Client: My target is isopentenyl-diphosphate Delta-isomerase from an uncultured Cohaesibacter species, and I have a 94-residue minibinder.

Target: MSNINVILVDENDTEIGEMDKLAAHLNQGTLHRAFSLHVKNSQGLILLQRRSEKKLLWPRYWSNSCCSHPLSGEGIEAAGQRRLFEELGMHGKCERLYSFLYREAYKNVGVEHELCHVLLSVSDSRPAINYDEVEEYRWLTIEEIDTMLEENPSAFTPWFIMEWSHLKAYFPEKLTSPLFPS

Starting design: DDDDDDDFLERLRRIAKRLLDDDDDDDDDDTTVAIDPIDNPSSSSSSASLSFEFWRRGRPTVTVDAQFNRGDRDAAERYVKSLVRYLIRRYAQQ

Folding the sequences together gives this model.
Amino acid sequence: MSNINVILVDENDTEIGEMDKLAAHLNQGTLHRAFSLHVKNSQGLILLQRRSEKKLLWPRYWSNSCCSHPLSGEGIEAAGQRRLFEELGMHGKCERLYSFLYREAYKNVGVEHELCHVLLSVSDSRPAINYDEVEEYRWLTIEEIDTMLEENPSAFTPWFIMEWSHLKAYFPEKLTSPLFPS
Amino acid sequence: DDDDDDDFLERLRRIAKRLLDDDDDDDDDDTTVAIDPIDNPSSSSSSASLSFEFWRRGRPTVTVDAQFNRGDRDAAERYVKSLVRYLIRRYAQQ
Repeated sequence: MSNINVILVDENDTEIGEMDKLAAHLNQGTLHRAFSLHVKNSQGLILLQRRSEKKLLWPRYWSNSCCSHPLSGEGIEAAGQRRLFEELGMHGKCERLYSFLYREAYKNVGVEHELCHVLLSVSDSRPAINYDEVEEYRWLTIEEIDTMLEENPSAFTPWFIMEWSHLKAYFPEKLTSPLFPS
Repeated sequence: DDDDDDDFLERLRRIAKRLLDDDDDDDDDDTTVAIDPIDNPSSSSSSASLSFEFWRRGRPTVTVDAQFNRGDRDAAERYVKSLVRYLIRRYAQQ
């Protein structure tokens, strides 16, 4: 079932090897390349997902639109486009905004340790969720997201808090603009 | 120069300490945040990297490394306020 490798990297995003995906999340977590995709539509709503109960790490938590890993030899924007379709049945060009490193354990189950590329996409596709990955989704205004986060931050994945904080501080125009860059 | 960077780092540390003090129950909760520069040979005069380590009960729980533009200090302050406030509350609710 899980036969996908992740790309191991150093702190500068230099590829140094590959590892079985499950193995990379055991023990203290092995640093690997990843992405987080935030999707907004032409009306300025932002797509959040609630992670499936089948997920080993942070099941049923609210998070950004899509998170995953590039395949060997796959560019990070292409990986974003591929997983956007696989998890949500949606299409959209992905733009990389920034990257960051983080590590956090989920209980005694596993550890996320990632060099994470944060991507943005504008898409008006209607989601067709893959229930193995996604339990539900919501299109929300920035104000609605802020309200949800203010009321119950423990309902969110930790990387969503890290990324939302960064996007609001450093890329507010990307969150509010309804148009594709041209 | 280096003095300007030290003043800015201390300002970020003061912001984080104030947020911890405002939410802190001093009975069982000893959450702390360490903010340290990351010495990176590829760093430029326009960017800096900082490491955030959240500690609870004497153990590190979360690390976040982020790169900031040196010329956008207001954004860095906004980021630190949001990050620290929501993460400490997230852990307090667990």

How does the binder sit?

Consultant: All structures and binding outcomes here are computed, not measured. The binder's third strand pairs with the target's Leu101 and Arg103 through backbone hydrogen bonds. Its second helix runs from the target's Tyr170, past Met162 and Ile161, to Glu150 and Pro153.

Client: Where does a variant with histidine in place of the binder's Tyr86 stand against the parent, meaning the best design so far?

Consultant: Level, by prediction. This helix position still rests against the target's Leu149 and Ile161, but loses Pro153 and a hydrogen bond to Glu150. A smaller ring apparently suffices. The parent stays.

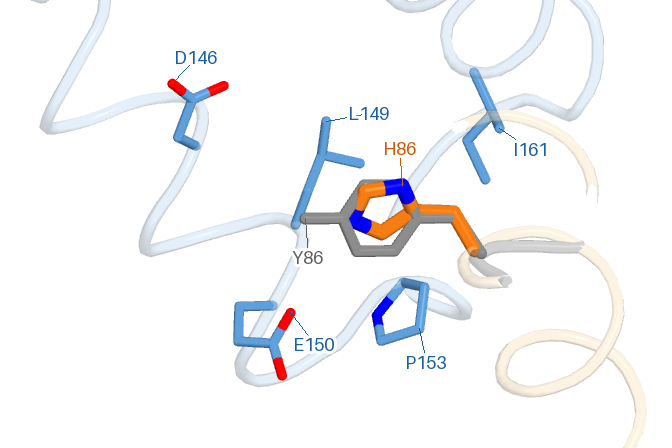
Histidine in place of Tyr86 near the target's Leu149 and Ile161, with the old side chain gray, the new orange and target residues blue. Here and below, any dashes link polar atoms that lie close in one sampled model; a bond that most other predictions lack is treated as absent in the text.

Client: Is methionine in place of Val64, valine in place of Leu87 and histidine in place of Arg90 a downgrade?

Consultant: Yes, a large predicted downgrade, with no reliable placement. In the parent, Val64 covers the target's Met162, Leu87 meets Ile161, and Arg90 lies across Pro158 and Ile161 while forming a salt bridge with Glu104. No single substitution can be blamed.

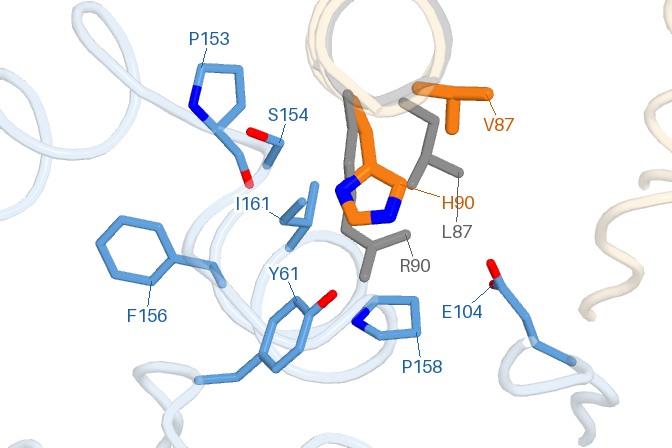
Histidine in place of Arg90 and valine in place of Leu87, with the target's Glu104, Pro158 and Ile161.

Client: What does histidine in place of Phe68 do to affinity?

Consultant: It leaves predicted affinity about the same. Either ring in this binder loop leans on the target's Tyr170, so the added polarity seems tolerable.

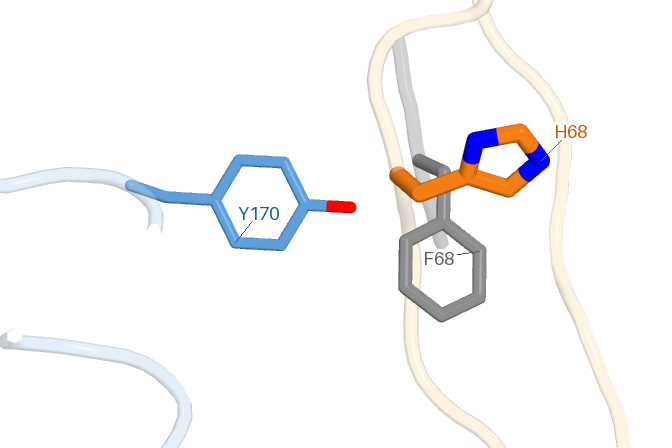
Histidine in place of Phe68, beside the target's Tyr170.

Client: Does glycine in place of Ser82 make a better or worse binder?

Consultant: Neither, as modelled. The helix loses its hydrogen bond to the target's Ser165, and the strand pairing drops out too. New contacts with the target's Asn12 and Met162 may compensate.

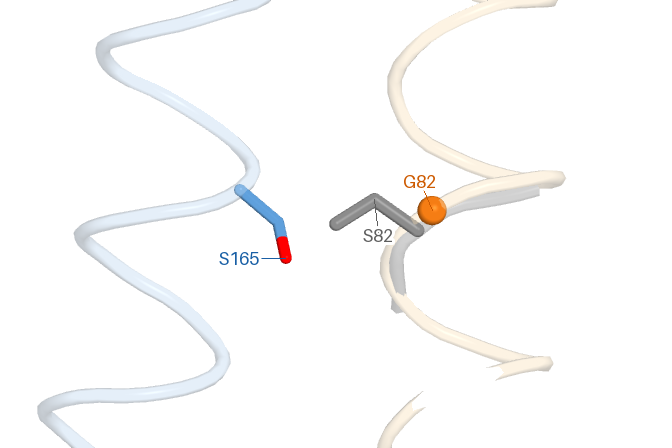
Glycine in place of Ser82, beside the target's Ser165.

Client: Does leucine in place of Tyr79 improve recognition?

Consultant: No, predicted recognition worsens sharply. Leucine reaches the same target residues, Ser165, His166 and Tyr170, but farther along the helix, the binder's Tyr86 and Gln93 lose the target's Pro153. I infer that tyrosine's broad ring or its hydroxyl helps seat the whole helix.

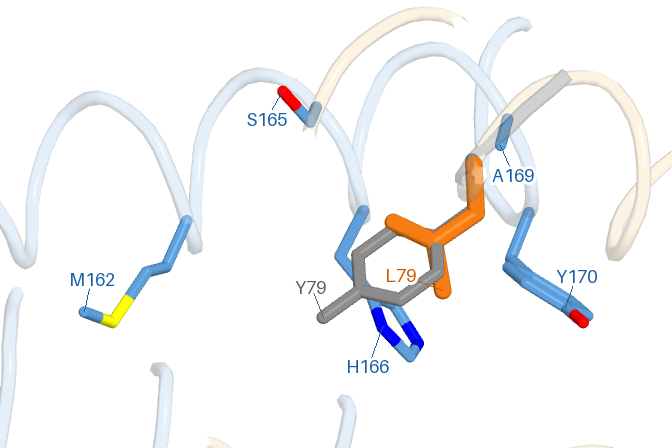
Leucine in place of Tyr79, among the target's Ser165, His166 and Tyr170.

Client: Would arginine in place of Asp72 disrupt binding?

Consultant: No, modelled binding looks undisturbed. Aspartate in this loop only grazes the target's Tyr170, while the longer arginine lies against it, without evident benefit.

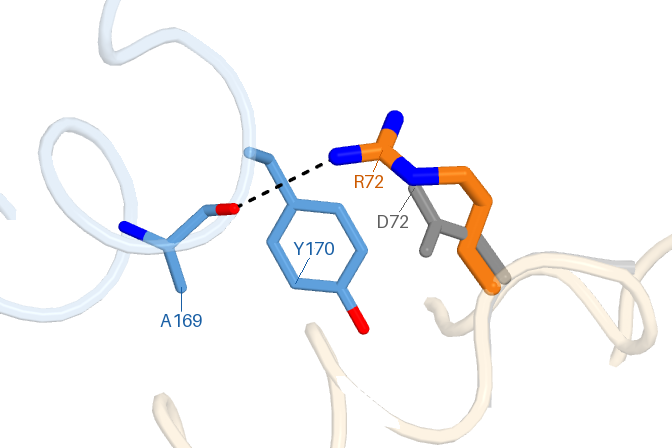
Arginine in place of Asp72, near the target's Ala169 and Tyr170.

Client: Where does the variant with tyrosine in place of Arg78, asparagine in place of Arg90 and glutamate in place of Tyr91 stand?

Consultant: Far behind the parent in the predictions, and posed differently. Tyr78 abandons arginine's bond to the target's Ala169 and occupies the patch around Pro158 that Arg90 held. Asn90 moves to the target's Phe100 and Leu101, and Glu91 lacks tyrosine's hold on the target's Glu104. That patch may attract aromatic rings.

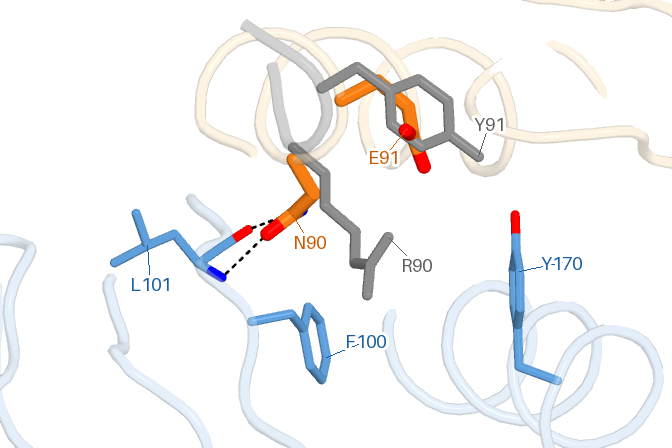
Asparagine in place of Arg90 and glutamate in place of Tyr91, with the old binder overlaid on the new pose and the target's Phe100, Leu101 and Tyr170 drawn.

Client: Is glutamine in place of both Val62 and Tyr79, with asparagine in place of Gln94, a downgrade?

Consultant: Yes, a steep one by prediction, and the docking is uncertain. In the parent, Val62 touches the target's Glu104 and Gln94 has no stable partner. Given the leucine result, losing Tyr79 is the likeliest cause, though it is not isolated here.

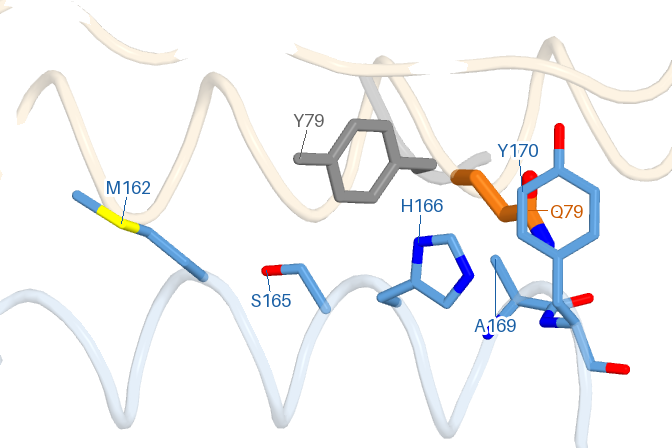
Glutamine in place of Tyr79, overlaid on the parent's pose near the target's Ser165, His166 and Tyr170.

Client: What do threonine in place of both Ser82 and Gln93, and asparagine in place of Arg90, do to affinity?

Consultant: They reduce predicted affinity. Thr82 touches the target's Ser165 without a hydrogen bond, and Thr93 lets go of Pro153 and Ser154. Asn90 keeps those two but loses the target's Glu104, Pro158 and Ile161, perhaps for lack of reach. The strand pairing also disappears.

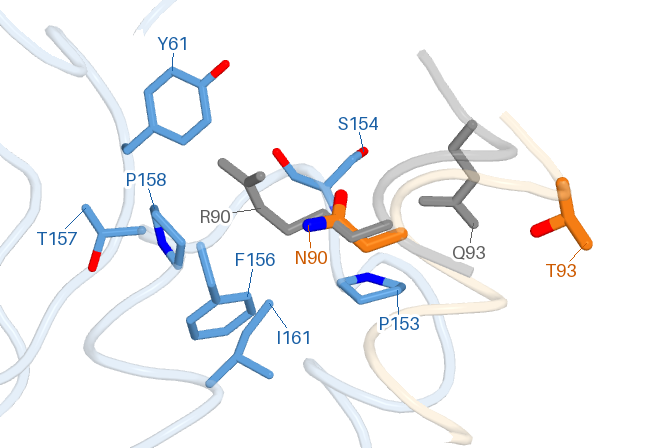
Asparagine in place of Arg90 and threonine in place of Gln93, near the target's Pro153, Ser154 and Pro158.

Client: Does glutamine in place of Leu83, with histidine in place of both Arg89 and Tyr91, make a better or worse binder?

Consultant: A much worse one, as computed, with no trustworthy pose. The substitutions remove leucine's nonpolar contact with the target's Met162, arginine's salt bridge to Glu150 and tyrosine's hydrogen bond to Glu104. Their separate costs are unknown.

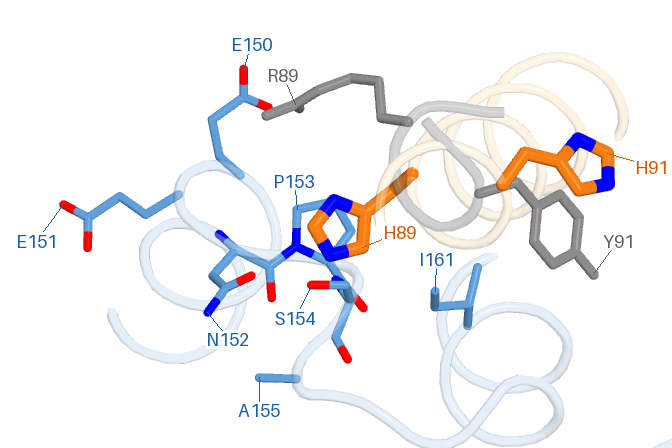
Histidine in place of Arg89 and Tyr91, overlaid on the parent's pose near the target's Glu150 and Pro153.

Client: Do tyrosine in place of Phe68, glutamate in place of Arg89 and lysine in place of Arg90 improve recognition?

Consultant: No, predicted recognition deteriorates greatly, and no convincing complex emerges. Glu89 would bring a negative charge to the target's Glu150, where arginine made a salt bridge. Repulsion is plausible, but lysine's loss of arginine's flat head group, or the altered ring beside the target's Tyr170, could contribute.

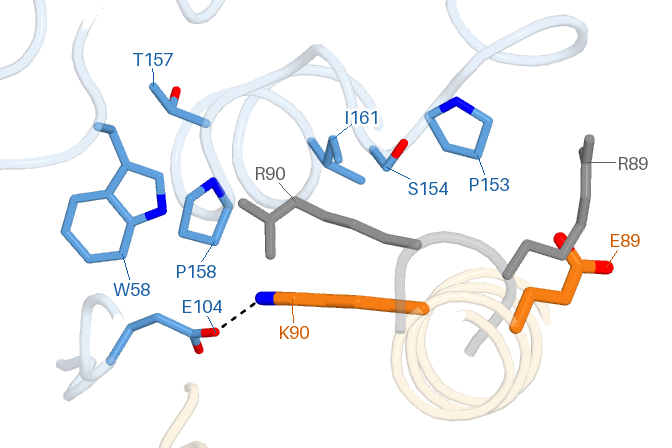
Lysine in place of Arg90 and glutamate in place of Arg89, with the target's Glu104, Pro153 and Pro158.

Client: Would threonine in place of Val62, aspartate in place of Ala76 and valine in place of Arg78 disrupt binding?

Consultant: Yes, modelled binding weakens. Thr62 still meets the target's Glu104 and Asp76 still bonds to Tyr170, but Val78 touches Ala169 without arginine's backbone hydrogen bond. The helix also packs less against the target's Ser165 and Pro153, so it may be less well seated.

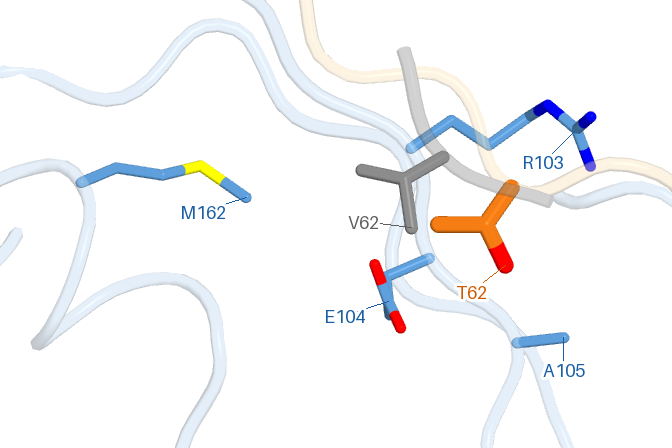
Threonine in place of Val62, near the target's Arg103, Glu104 and Ala105.

Client: Where does the variant with glycine in place of Asp65, glutamate in place of Arg78 and tyrosine in place of Leu87 stand?

Consultant: Behind the parent, by prediction. Gly65 keeps only the backbone bond to the target's Leu101, Glu78 merely brushes Ala169, and Tyr87 trades packing on Ile161 for a hydrogen bond to Glu104. The binder's Arg85 and Tyr86 also lose their bonds to the target's Glu150. The new bond apparently cannot repay these losses.

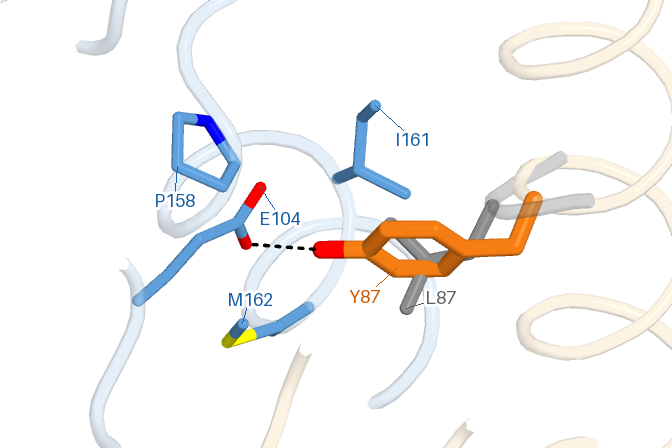
Tyrosine in place of Leu87, near the target's Glu104, Ile161 and Met162.

Client: Is tyrosine in place of Ser42, lysine in place of Asp65 and alanine in place of Tyr91 a downgrade?

Consultant: No, essentially a lateral move in the predictions. Loop position 42 loses a faint contact with the target's Asn12, Lys65 loses the backbone bond to Leu101, and Ala91 gives up Glu104. Those contacts seem dispensable in this combination. The starting design remains the parent.

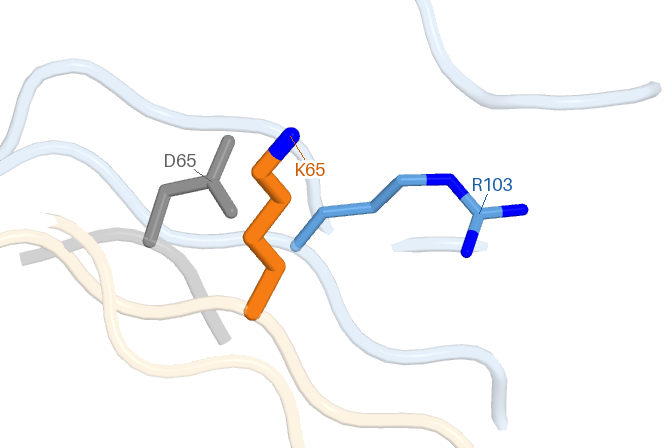
Lysine in place of Asp65 near the target's Arg103, with the old binder overlaid on the new pose.

Client: What do glutamate in place of Ser42, isoleucine in place of Ala66 and phenylalanine in place of Arg90 do to affinity?

Consultant: They raise predicted affinity, making this variant the parent. Glu42 hydrogen-bonds to the target's Asn12, which serine only skimmed, and Ile66 now grazes Tyr170. Phe90 forfeits the salt bridge but keeps the target's Pro158 and Ile161 and adds Tyr61, a largely nonpolar patch that plausibly suits a ring. The binder's Val64 also gains the target's Phe100 and Tyr102. The credit belongs to the combination.

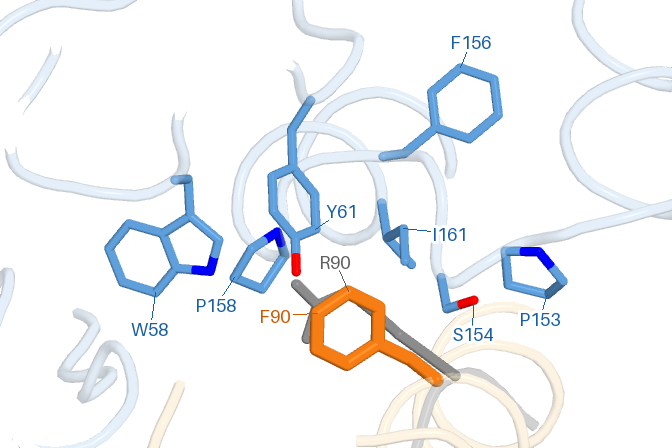
Phenylalanine in place of Arg90, among the target's Tyr61, Pro158 and Ile161.

Client: Does tyrosine in place of Phe68 make this parent a better or worse binder?

Consultant: A better one, as modelled, so it is kept. In this parent, neither ring holds a lasting contact with the target, so the contacts do not explain the gain.

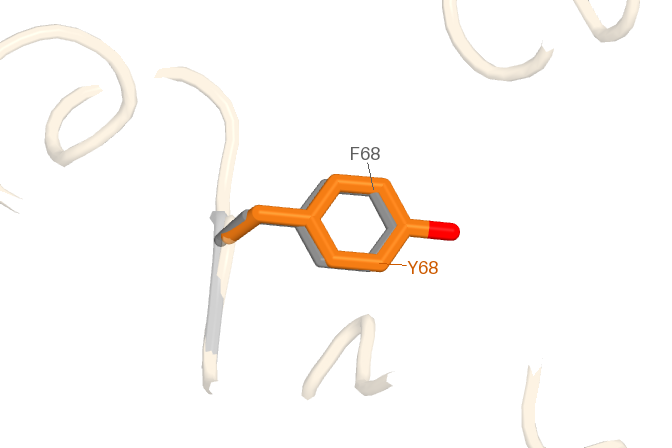
Tyrosine in place of Phe68, with no target residue close enough to draw.

Client: Which design is best overall?

Consultant: That last variant, carrying Glu42, Ile66, Tyr68 and Phe90. It is predicted to bind far better than the starting design, with a confidently modelled interface.

Final design: DDDDDDDFLERLRRIAKRLLDDDDDDDDDDTTVAIDPIDNPESSSSSASLSFEFWRRGRPTVTVDIQYNRGDRDAAERYVKSLVRYLIRFYAQQ

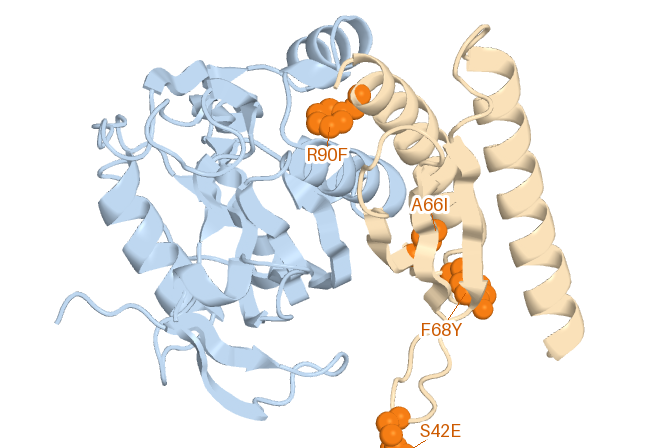
The final complex, with the target pale blue, the binder pale orange and side chains that differ from the start as orange spheres.

Client: What does this target want from a binder?

Consultant: The predictions favor a strand paired with the target's Leu101 and Arg103, beside a helix with aromatic side chains at two sites. Binder Tyr79 against the target's Ser165, His166 and Tyr170 has the clearest support. Phe90 against the target's Tyr61, Pro158 and Ile161 is supported only in combination.

Nonpolar Val64, Leu83 and Leu87 on the binder cover the target's Met162 and Ile161, while Arg78 bonds to the target's Ala169 backbone and Arg89 pairs with Glu150. Tyrosine is favored at binder position 68 in the final setting, and positions 72, 82 and 86 tolerate the changes tried singly.

Avoid leucine at binder position 79. On evidence from combined substitutions, also be wary of glutamine there, histidine, asparagine or lysine at 90, and losing arginine at 78 or 89.